A histidine on a loop of dihydrofolate reductase, the enzyme that reduces dihydrofolate to tetrahydrofolate, is the landmark of this site, with binder side chains gathered around its ring. The enzyme comes from a Gammaproteobacteria bacterium, and the binder is a 63-residue minibinder. All structures and binding effects here are computed, with each outcome judged from a predicted complex and not from a measurement.

The target sequence is: MLPRNGTPLRGAIVAMTHDRVIGLDNGIPWHYPEDLRRFKQRTINSTVVMGRVTWESIGKRPLVNRRNIVISRHPLQNVEWYPDPDSALAQCESEDTWIIGGAQIYQATMDWITLLDITLVPDRIESDQAVCFPQIDENLWQLQSKTVLENSQLENRIYRK

The starting binder is: MKKVKRPAIKIKDENGEDVYWDFQSGEKLKLPKDAKIRYPDIPGYSKKNPNANMVIVTYEEEE

Co-folded model of the target and the binder:
């Protein structure tokens, strides 16, 4: 879980269904407080990178005690932002970094990411409007751990390249 | 008194009442009756969308 020998972490953290759904109608159709607490615990004191829609969904309020970077094609007020993924990631070379969504950002940064922190939720979402996490190529990503979160139906999986 | 804004997840409790969980901490919020609820400015994101669970709660708390 921790970076090795001072090498900065290049992670993605996400909660998803077993079929990789991460959203529906620009919302999240489930709620697990234990996942939110784990998200804070994993990302505190690091850099988080997100797309503009995710930034809007958290009310344009920075996640506290983390460096917040937003990828947006248009200028933003009162937050560190960059026009594209490559520009944003260039600012993260020396520090632990978590990609936190949404789907387009995960897709655009998969080649840069070396660790996936995935929480699997038991919900089933069958909709043409579902938004999914990218396919996880088993030839590239090796499962490192499975953990059941405290007193919950949630399974966390860590993958590394 | 200090005005605070917090991103929160809105869900229904067992009685069908709205309850709010602080997105930052993952803890349940105890909101005053005069707390205001605003939806993020995202297309299709409104009270009418049952999947629009993320809201911004605004209320006053003692300093």
């Amino acid at each position: 879980m921790l970076p090795r020998n001072g090498t900065p972490l290049r992670g993605a953290i996400v909660a998803m269904t077993h079929d990789r759904v991460i959203g529906l109608d620009n919302g999240i159709p489930w709620h697990y407080p234990e996942d939110l607490r784990r998200f804070k615990q994993r990302t505190i004191n690091s850099t988080v990178v997100m797309g503009r829609v995710t930034w809007e969904s958290i009310g344009k309020r920075p996640l506290v005690n983390r460096r917040n970077i937003v990828i947006s094609r248009h200028p933003l007020q009162n937050v560190e932002w960059y026009p594209d993924p490559d520009s944003a990631l260039a600012q993260c070379e020396s520090e632990d970094t978590w990609i936190i969504g949404g789907a387009q950002i995960y897709q655009a940064t998969m080649d840069w990411i070396t660790l996936l922190d995935i929480t699997l939720v038991p919900d089933r979402i069958e909709s043409d409007q579902a938004v999914c996490f990218p396919q996880i190529d088993e030839n590239l990503w090796q499962l490192q751990s499975k953990t059941v979160l405290e007193n919950s139906q949630l399974e966390n999986r860590i993958y590394r390249k | 008194m200090k005005k605070v804004k917090r991103p929160a997840i809105k869900i229904k409790d067992e009685n069908g009442e709205d309850v709010y969980w602080d997105f930052q901490s993952g803890e349940k919020l105890k909101l005053p009756k005069d707390a205001k609820i605003r939806y993020p400015d995202i297309p299709g994101y409104s009270k009418k969308n049952p999947n629009a669970n993320m809201v911004i709660v605004t209320y006053e708390e003692e300093e």

That histidine is the target's H31, and the binder's I9, I11 and W21 rest against it. The binder's F23 lies against the target's L36, I58 and L63, while a long binder loop, including P40, I42, Y45, N51 and N53, covers the target's L24 to I28 and the helix around S57. Each round starts from the baseline, meaning the best design so far, and is compared with it. Substituted positions always belong to the binder.

In round one, under I to L at position 11, the interface is predicted to become neither stronger nor weaker. This first-strand side chain moves from the target's H31 to its P33. The binder's N53 picks up H31 and its N51 reaches the target's P29, while its W21 and I42 give up some packing. The gains and losses seem to cancel, and the baseline keeps I11.

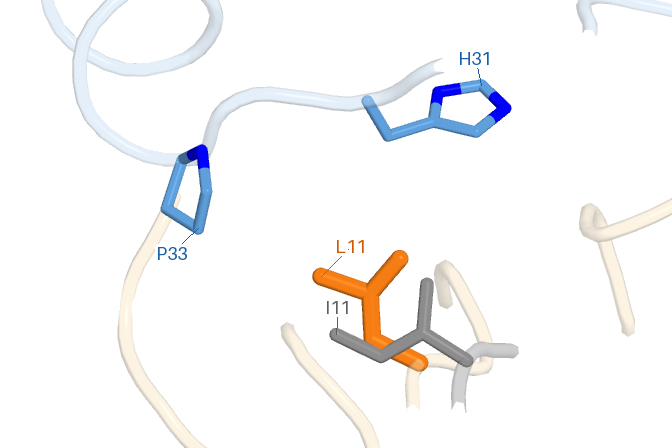
I to L at position 11 beside the target's H31 and P33, with the old side chain gray, the new one orange and target residues blue. Each close-up shows one of several predicted models, with close polar atoms joined by dashes; the discussion ignores those that don't recur across predictions.

Round two combines K to D at position 5, I to V at position 9 and Q to D at position 24, and predicted affinity improves. K5, on the first strand, lies against the target's R61, positive beside positive. D5 keeps that contact and adds a salt bridge and a backbone hydrogen bond. V9 rests on H31 just as the isoleucine does. In a loop, Q24 touches the target's L63 and hydrogen bonds to the backbone of P62 and V64, and D24 trades these for salt bridges with the target's K40 and R66.

Matching acids to basic residues is the likely benefit, though this round cannot divide the credit. All three substitutions enter the baseline.

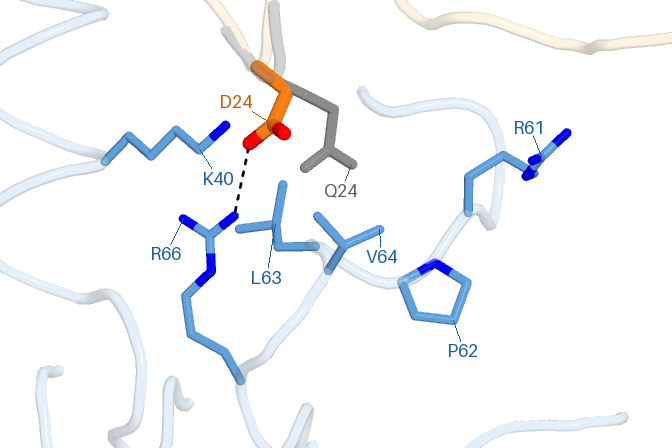
Q to D at position 24, with the target's K40, R66 and R61 to V64.

Round three changes the binder by I to N at position 42, and what follows for predicted binding is impairment. From the long loop, I42 lies across the target's N26, V53, E56 and S57. Asparagine only grazes the last three, the binder shifts, and the salt bridge from its D24 to the target's K40 goes. Although much of this patch is polar, it apparently offers enough carbon surface to favor a hydrophobic partner. I42 stays.

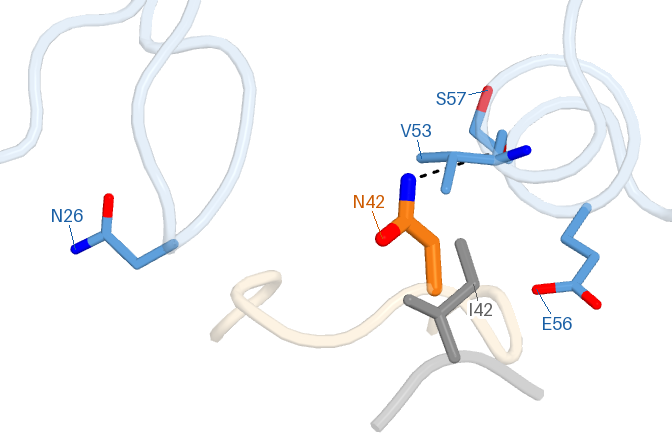
I to N at position 42, with the target's N26, V53, E56 and S57.

In round four, it is through D to I at position 24 that the binder is modified, and its predicted affinity falls sharply. The variant has no reliable placement on the target, so there are no new contacts to read. Isoleucine cannot replace the salt bridges to the target's K40 and R66, which suggests that the acid matters in its own right. D24 is kept.

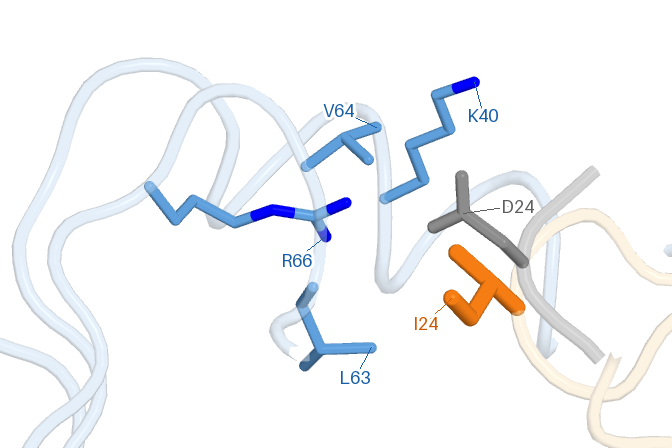
D to I at position 24, with the variant laid onto the earlier design's pose near the target's K40, L63, V64 and R66.

With N to D at position 51 in round five, the modelled hold on the target loosens greatly. In the baseline, this loop asparagine sits against the target's L24 and hydrogen bonds to its D25. The variant finds no dependable binding position. Aspartate has nearly the same shape, but it lacks the amide's hydrogen bond donor and would put a negative charge beside another, a plausible reason for the loss. N51 remains.

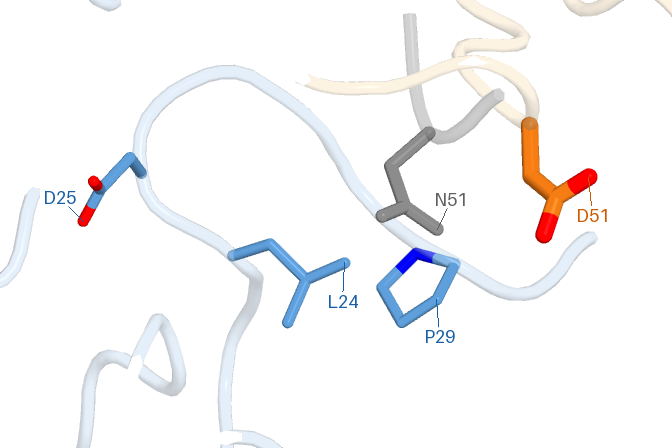
N to D at position 51, with the target's L24, D25 and P29.

The round six variant, I to V at position 11, is predicted to leave the binder better able to bind. Valine keeps the contact with the target's H31, and the binder's P7 gains one with R61. Valine is branched like isoleucine but a carbon shorter, so it may let the first strand settle more closely, which the equally bulky leucine would not. V11 joins the baseline.

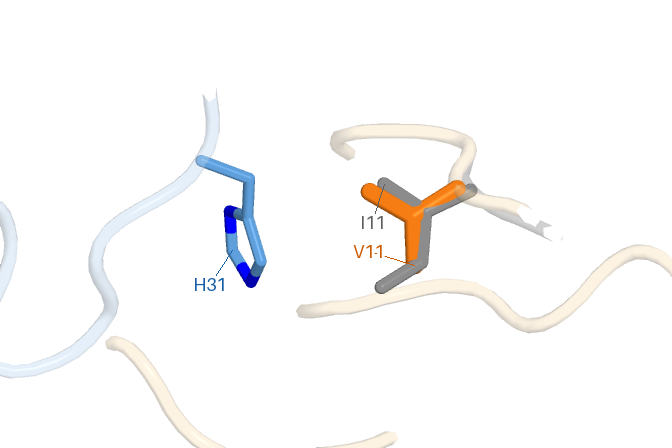
I to V at position 11, beside the target's H31.

Round seven brings D to E at position 5, V to I at position 11 and M to L at position 54, under which the interface is expected to become weaker. E5 still bridges to the target's R61, I11 lands on P33 instead of H31, and L54, on the fourth strand, makes only glancing contact, as the methionine does. The binder shifts. Its N53 gains the target's W30 and H31, but its P7 loses R61, its W21 loses H31 and its F23 loses L63.

Undoing the valine probably contributes, given round six, but the other substitutions may too. None is carried forward.

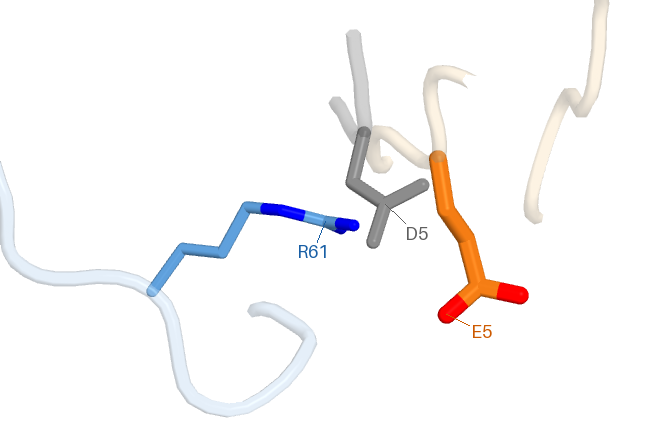
D to E at position 5, beside the target's R61.

For P to L at position 50 in round eight, predicted affinity is severely compromised. P50, in the long loop, has no lasting contact with the target, whereas leucine reaches its L24 and P29. The binder's S46 and A52 also gain contacts, while its P7 leaves R61 and its D24 no longer lies against K40. These changes hardly explain so large a drop. Proline restricts the backbone, so it may be shaping the loop for its neighbors. The baseline keeps P50.

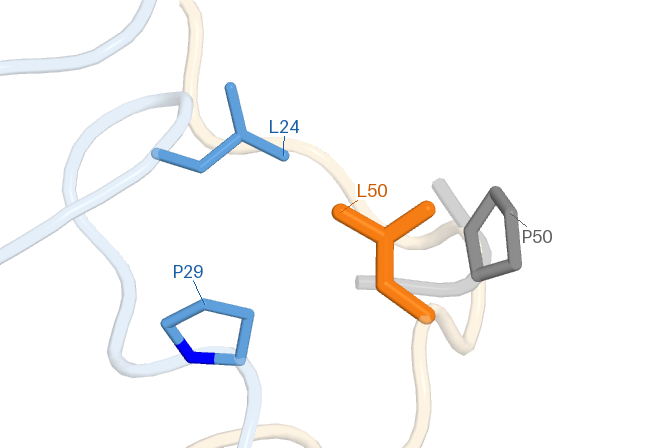
P to L at position 50, with the old binder laid onto the new pose near the target's L24 and P29.

Round nine changes the binder by N to K at position 51, and the computed result is impaired binding. A lysine might seem a natural partner for the target's D25, but it forms a salt bridge with D123 instead, abandoning the asparagine's contacts with L24 and D25. The binder's S46 takes up D25, while its N53 loses a hydrogen bond to the backbone of the target's I28. With both charges now tried, the short neutral amide looks the better fit, and N51 stays.

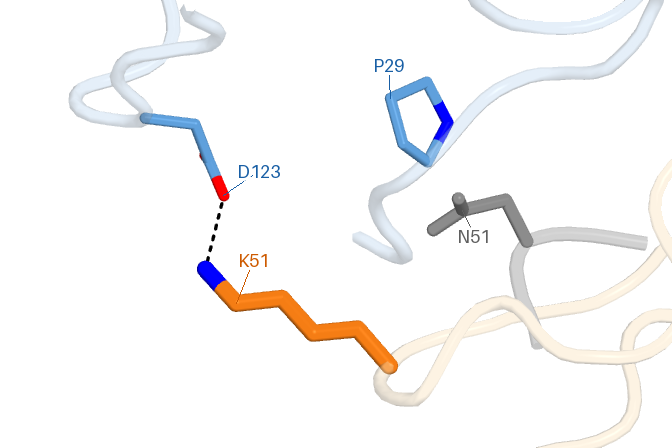
N to K at position 51, with the old binder laid onto the new pose near the target's P29 and D123.

Round ten modifies the binder through D to E at position 5 alone, and its predicted affinity holds about steady. Either acid lies against the target's R61 and forms the salt bridge. The binder's R38 is no longer close to that arginine, but easing this like-charge pairing brings no clear gain. Charge seems to matter more than length at position 5, which points to the other substitutions in round seven. D5 remains in the baseline.

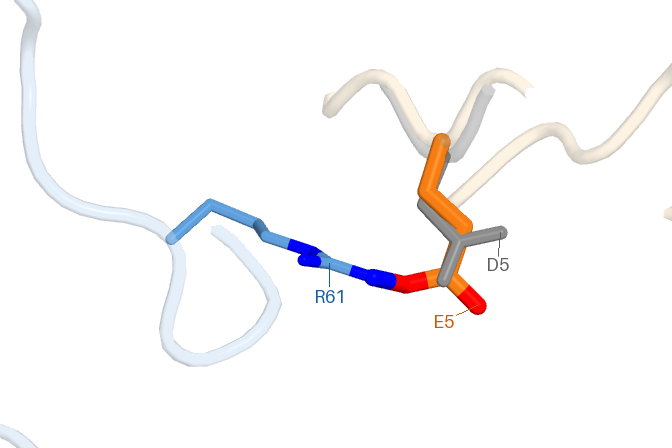
D to E at position 5, shown with the target's R61.

With V to F at position 11, P to I at position 40 and Y to H at position 45 in round eleven, the predicted hold loosens drastically. In the baseline, V11 meets the target's H31, P40 meets S57, and Y45 covers N26 and G27. The variant cannot be placed with any certainty. A bulky ring at 11, a freer backbone at 40 or a smaller, more polar ring at 45 could each be responsible, and all are dropped.

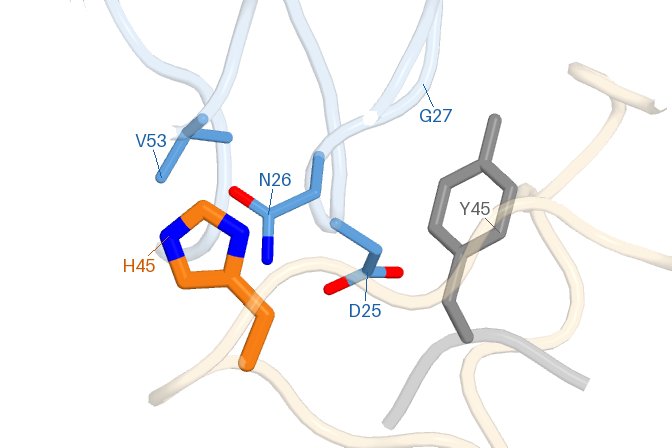
Y to H at position 45, with the variant laid onto the earlier design's pose near the target's D25, N26, G27 and V53.

The P to R variant at position 40, in round twelve, is predicted to leave the binder far less able to bind. The compact proline sits against the target's S57, and with arginine no convincing complex emerges. Both replacements tried here are larger and remove the ring, so lack of room or loss of loop shape are reasonable guesses. P40 is retained.

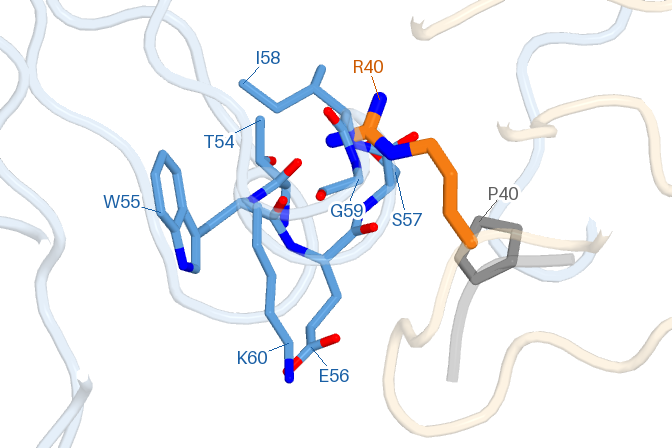
P to R at position 40, with the variant laid onto the earlier design's pose near the target's T54 to K60.

Under F to W at position 23, Y to T at position 45 and N to I at position 53, the round thirteen interface is predicted to become much weaker. The variant has no trustworthy binding position. Tryptophan may crowd the target's L36, I58 and L63, threonine offers less surface to N26 and G27, and isoleucine cannot make the asparagine's side-chain hydrogen bond to the backbone of I28. The effects cannot be separated, and the baseline stands.

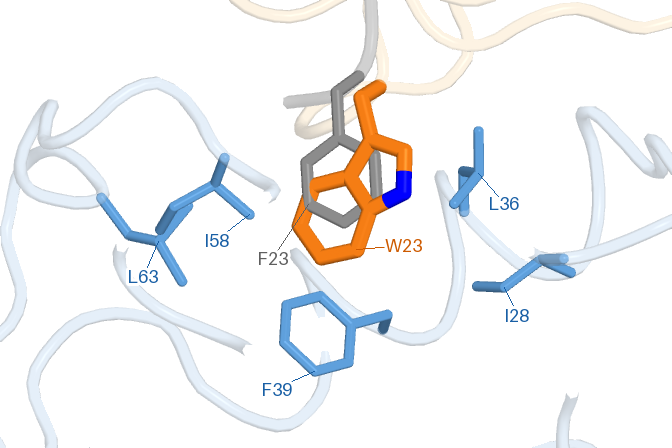
F to W at position 23, with the target's I28, L36, F39, I58 and L63.

For M to F at position 54 in round fourteen, computed affinity is badly compromised. Methionine only brushes the target's I28, S57 and I58. Phenylalanine presses against I28 and S57, and the binder's D24 loses its packing with K40. The contacts do not account for the size of the loss, although a rigid ring may fit less easily than a flexible chain. M54 stays.

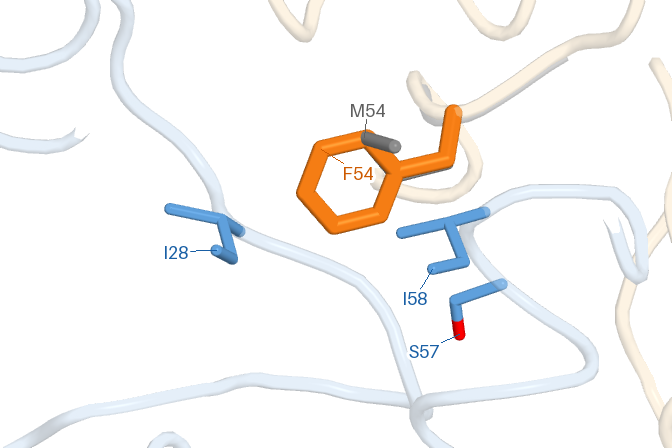
M to F at position 54, with the target's I28, S57 and I58.

Round fifteen changes the binder by R to K at position 6, and what follows is a predicted enhancement of binding. Neither side chain at this first-strand position keeps in touch with the target, and both are positive, so the contacts offer no explanation. K6 goes into the baseline.

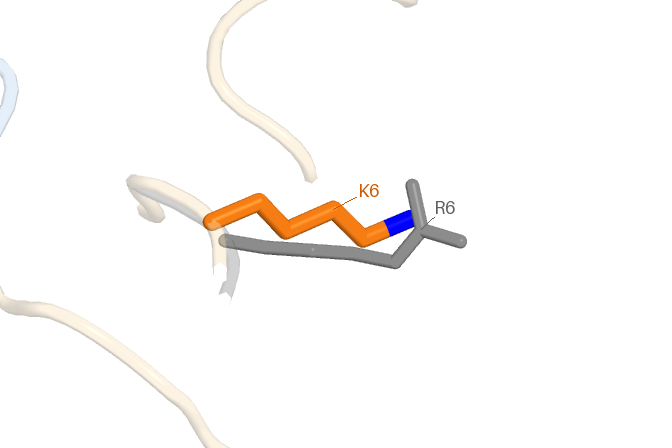
R to K at position 6, with no target residue close enough to be drawn.

In round sixteen the binder is modified through K to S at position 47, and its expected affinity holds roughly steady. Neither residue makes a persistent target contact from this part of the long loop, which fits the indifference to size and charge. The baseline keeps K47.

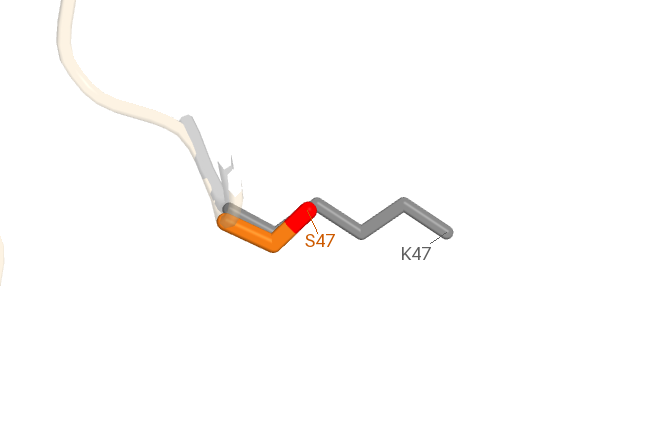
K to S at position 47, with no target residue near enough to be shown.

Round seventeen tries D to I at position 24 on the present baseline, and the predicted hold loosens greatly. As in round four, the binder has no reliable placement without the acid that pairs with the target's K40 and R66. V11 and K6 do not make up for its absence, and D24 stays.

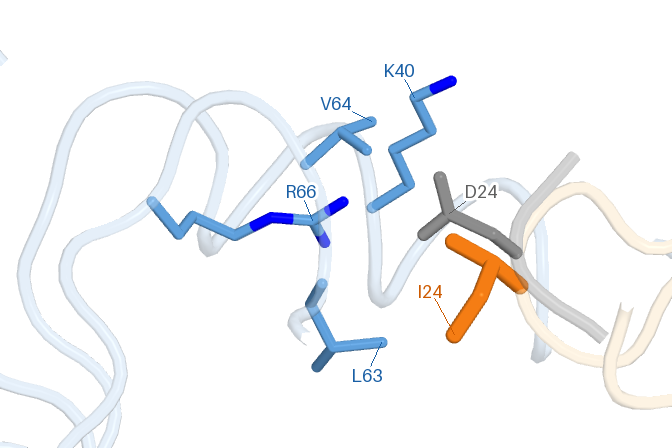
D to I at position 24, with the variant overlaid on the earlier design's pose beside the target's K40, L63, V64 and R66.

The round eighteen variant, with D to K at position 5, P to L at position 50 and N to K at position 51, is expected to leave the binder less able to bind. K5 puts a like charge beside the target's R61 in place of the salt bridge. L50 and K51 only skim the target around P29, and the hydrogen bond from position 51 to D25 is gone. The binder's P43 and S46 gain backbone hydrogen bonds, but its N53 loses the one to I28. The drop is smaller than for the position 50 substitution alone, so these effects evidently do not simply add. None is kept.

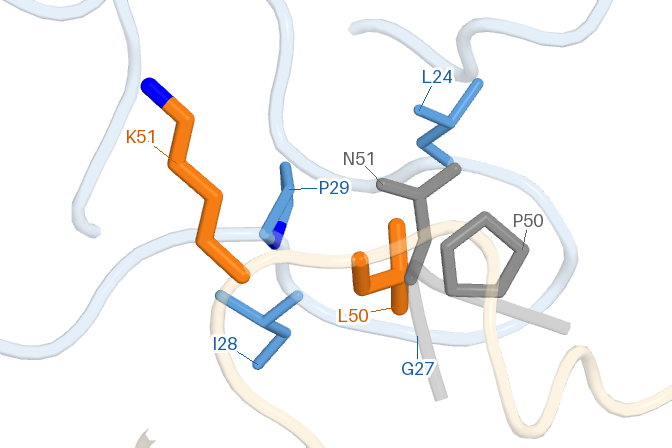
N to K at position 51 and P to L at position 50, with the old binder laid onto the new pose near the target's L24, G27, I28 and P29.

The best design overall is the baseline from round fifteen, which differs from the start by D5, K6, V9, V11 and D24. It is predicted to bind far better than the starting design, and its interface is modelled with confidence.

Its sequence is: MKKVDKPAVKVKDENGEDVYWDFDSGEKLKLPKDAKIRYPDIPGYSKKNPNANMVIVTYEEEE

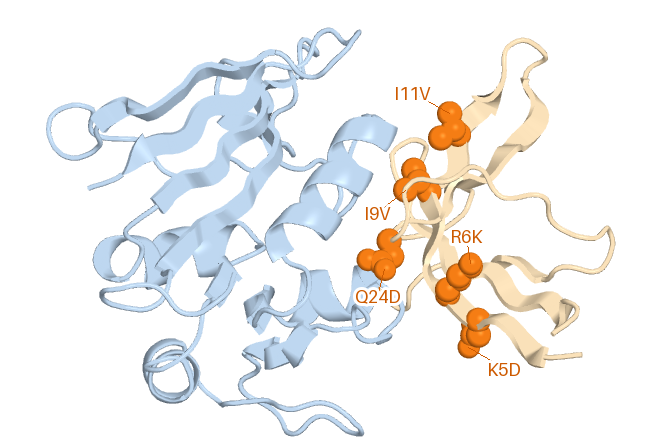
The whole final complex, with the target pale blue, the binder pale orange and the side chains that differ from the start as orange spheres.

For this target, the predictions favor acids facing its basic residues: aspartate at binder position 24 for K40 and R66, and aspartate or glutamate at 5 for R61. Against the target's H31 they favor valine at 11 over isoleucine or leucine. The best design also has V9 and W21 there, F23 on the target's hydrophobic patch, Y45 on N26 and N53 bonded to the backbone of I28, though none of these is tested alone. In the long loop, the predictions favor a hydrophobic side chain at 42, a neutral amide at 51 for the target's D25, and prolines at 40 and 50. Lysine is preferred to arginine at 6, for no visible reason.

They weigh against a hydrophobic residue in place of the acid at 24, either charge at 51, and extra bulk at 40, 50 or 54, even where it creates new contacts with the target.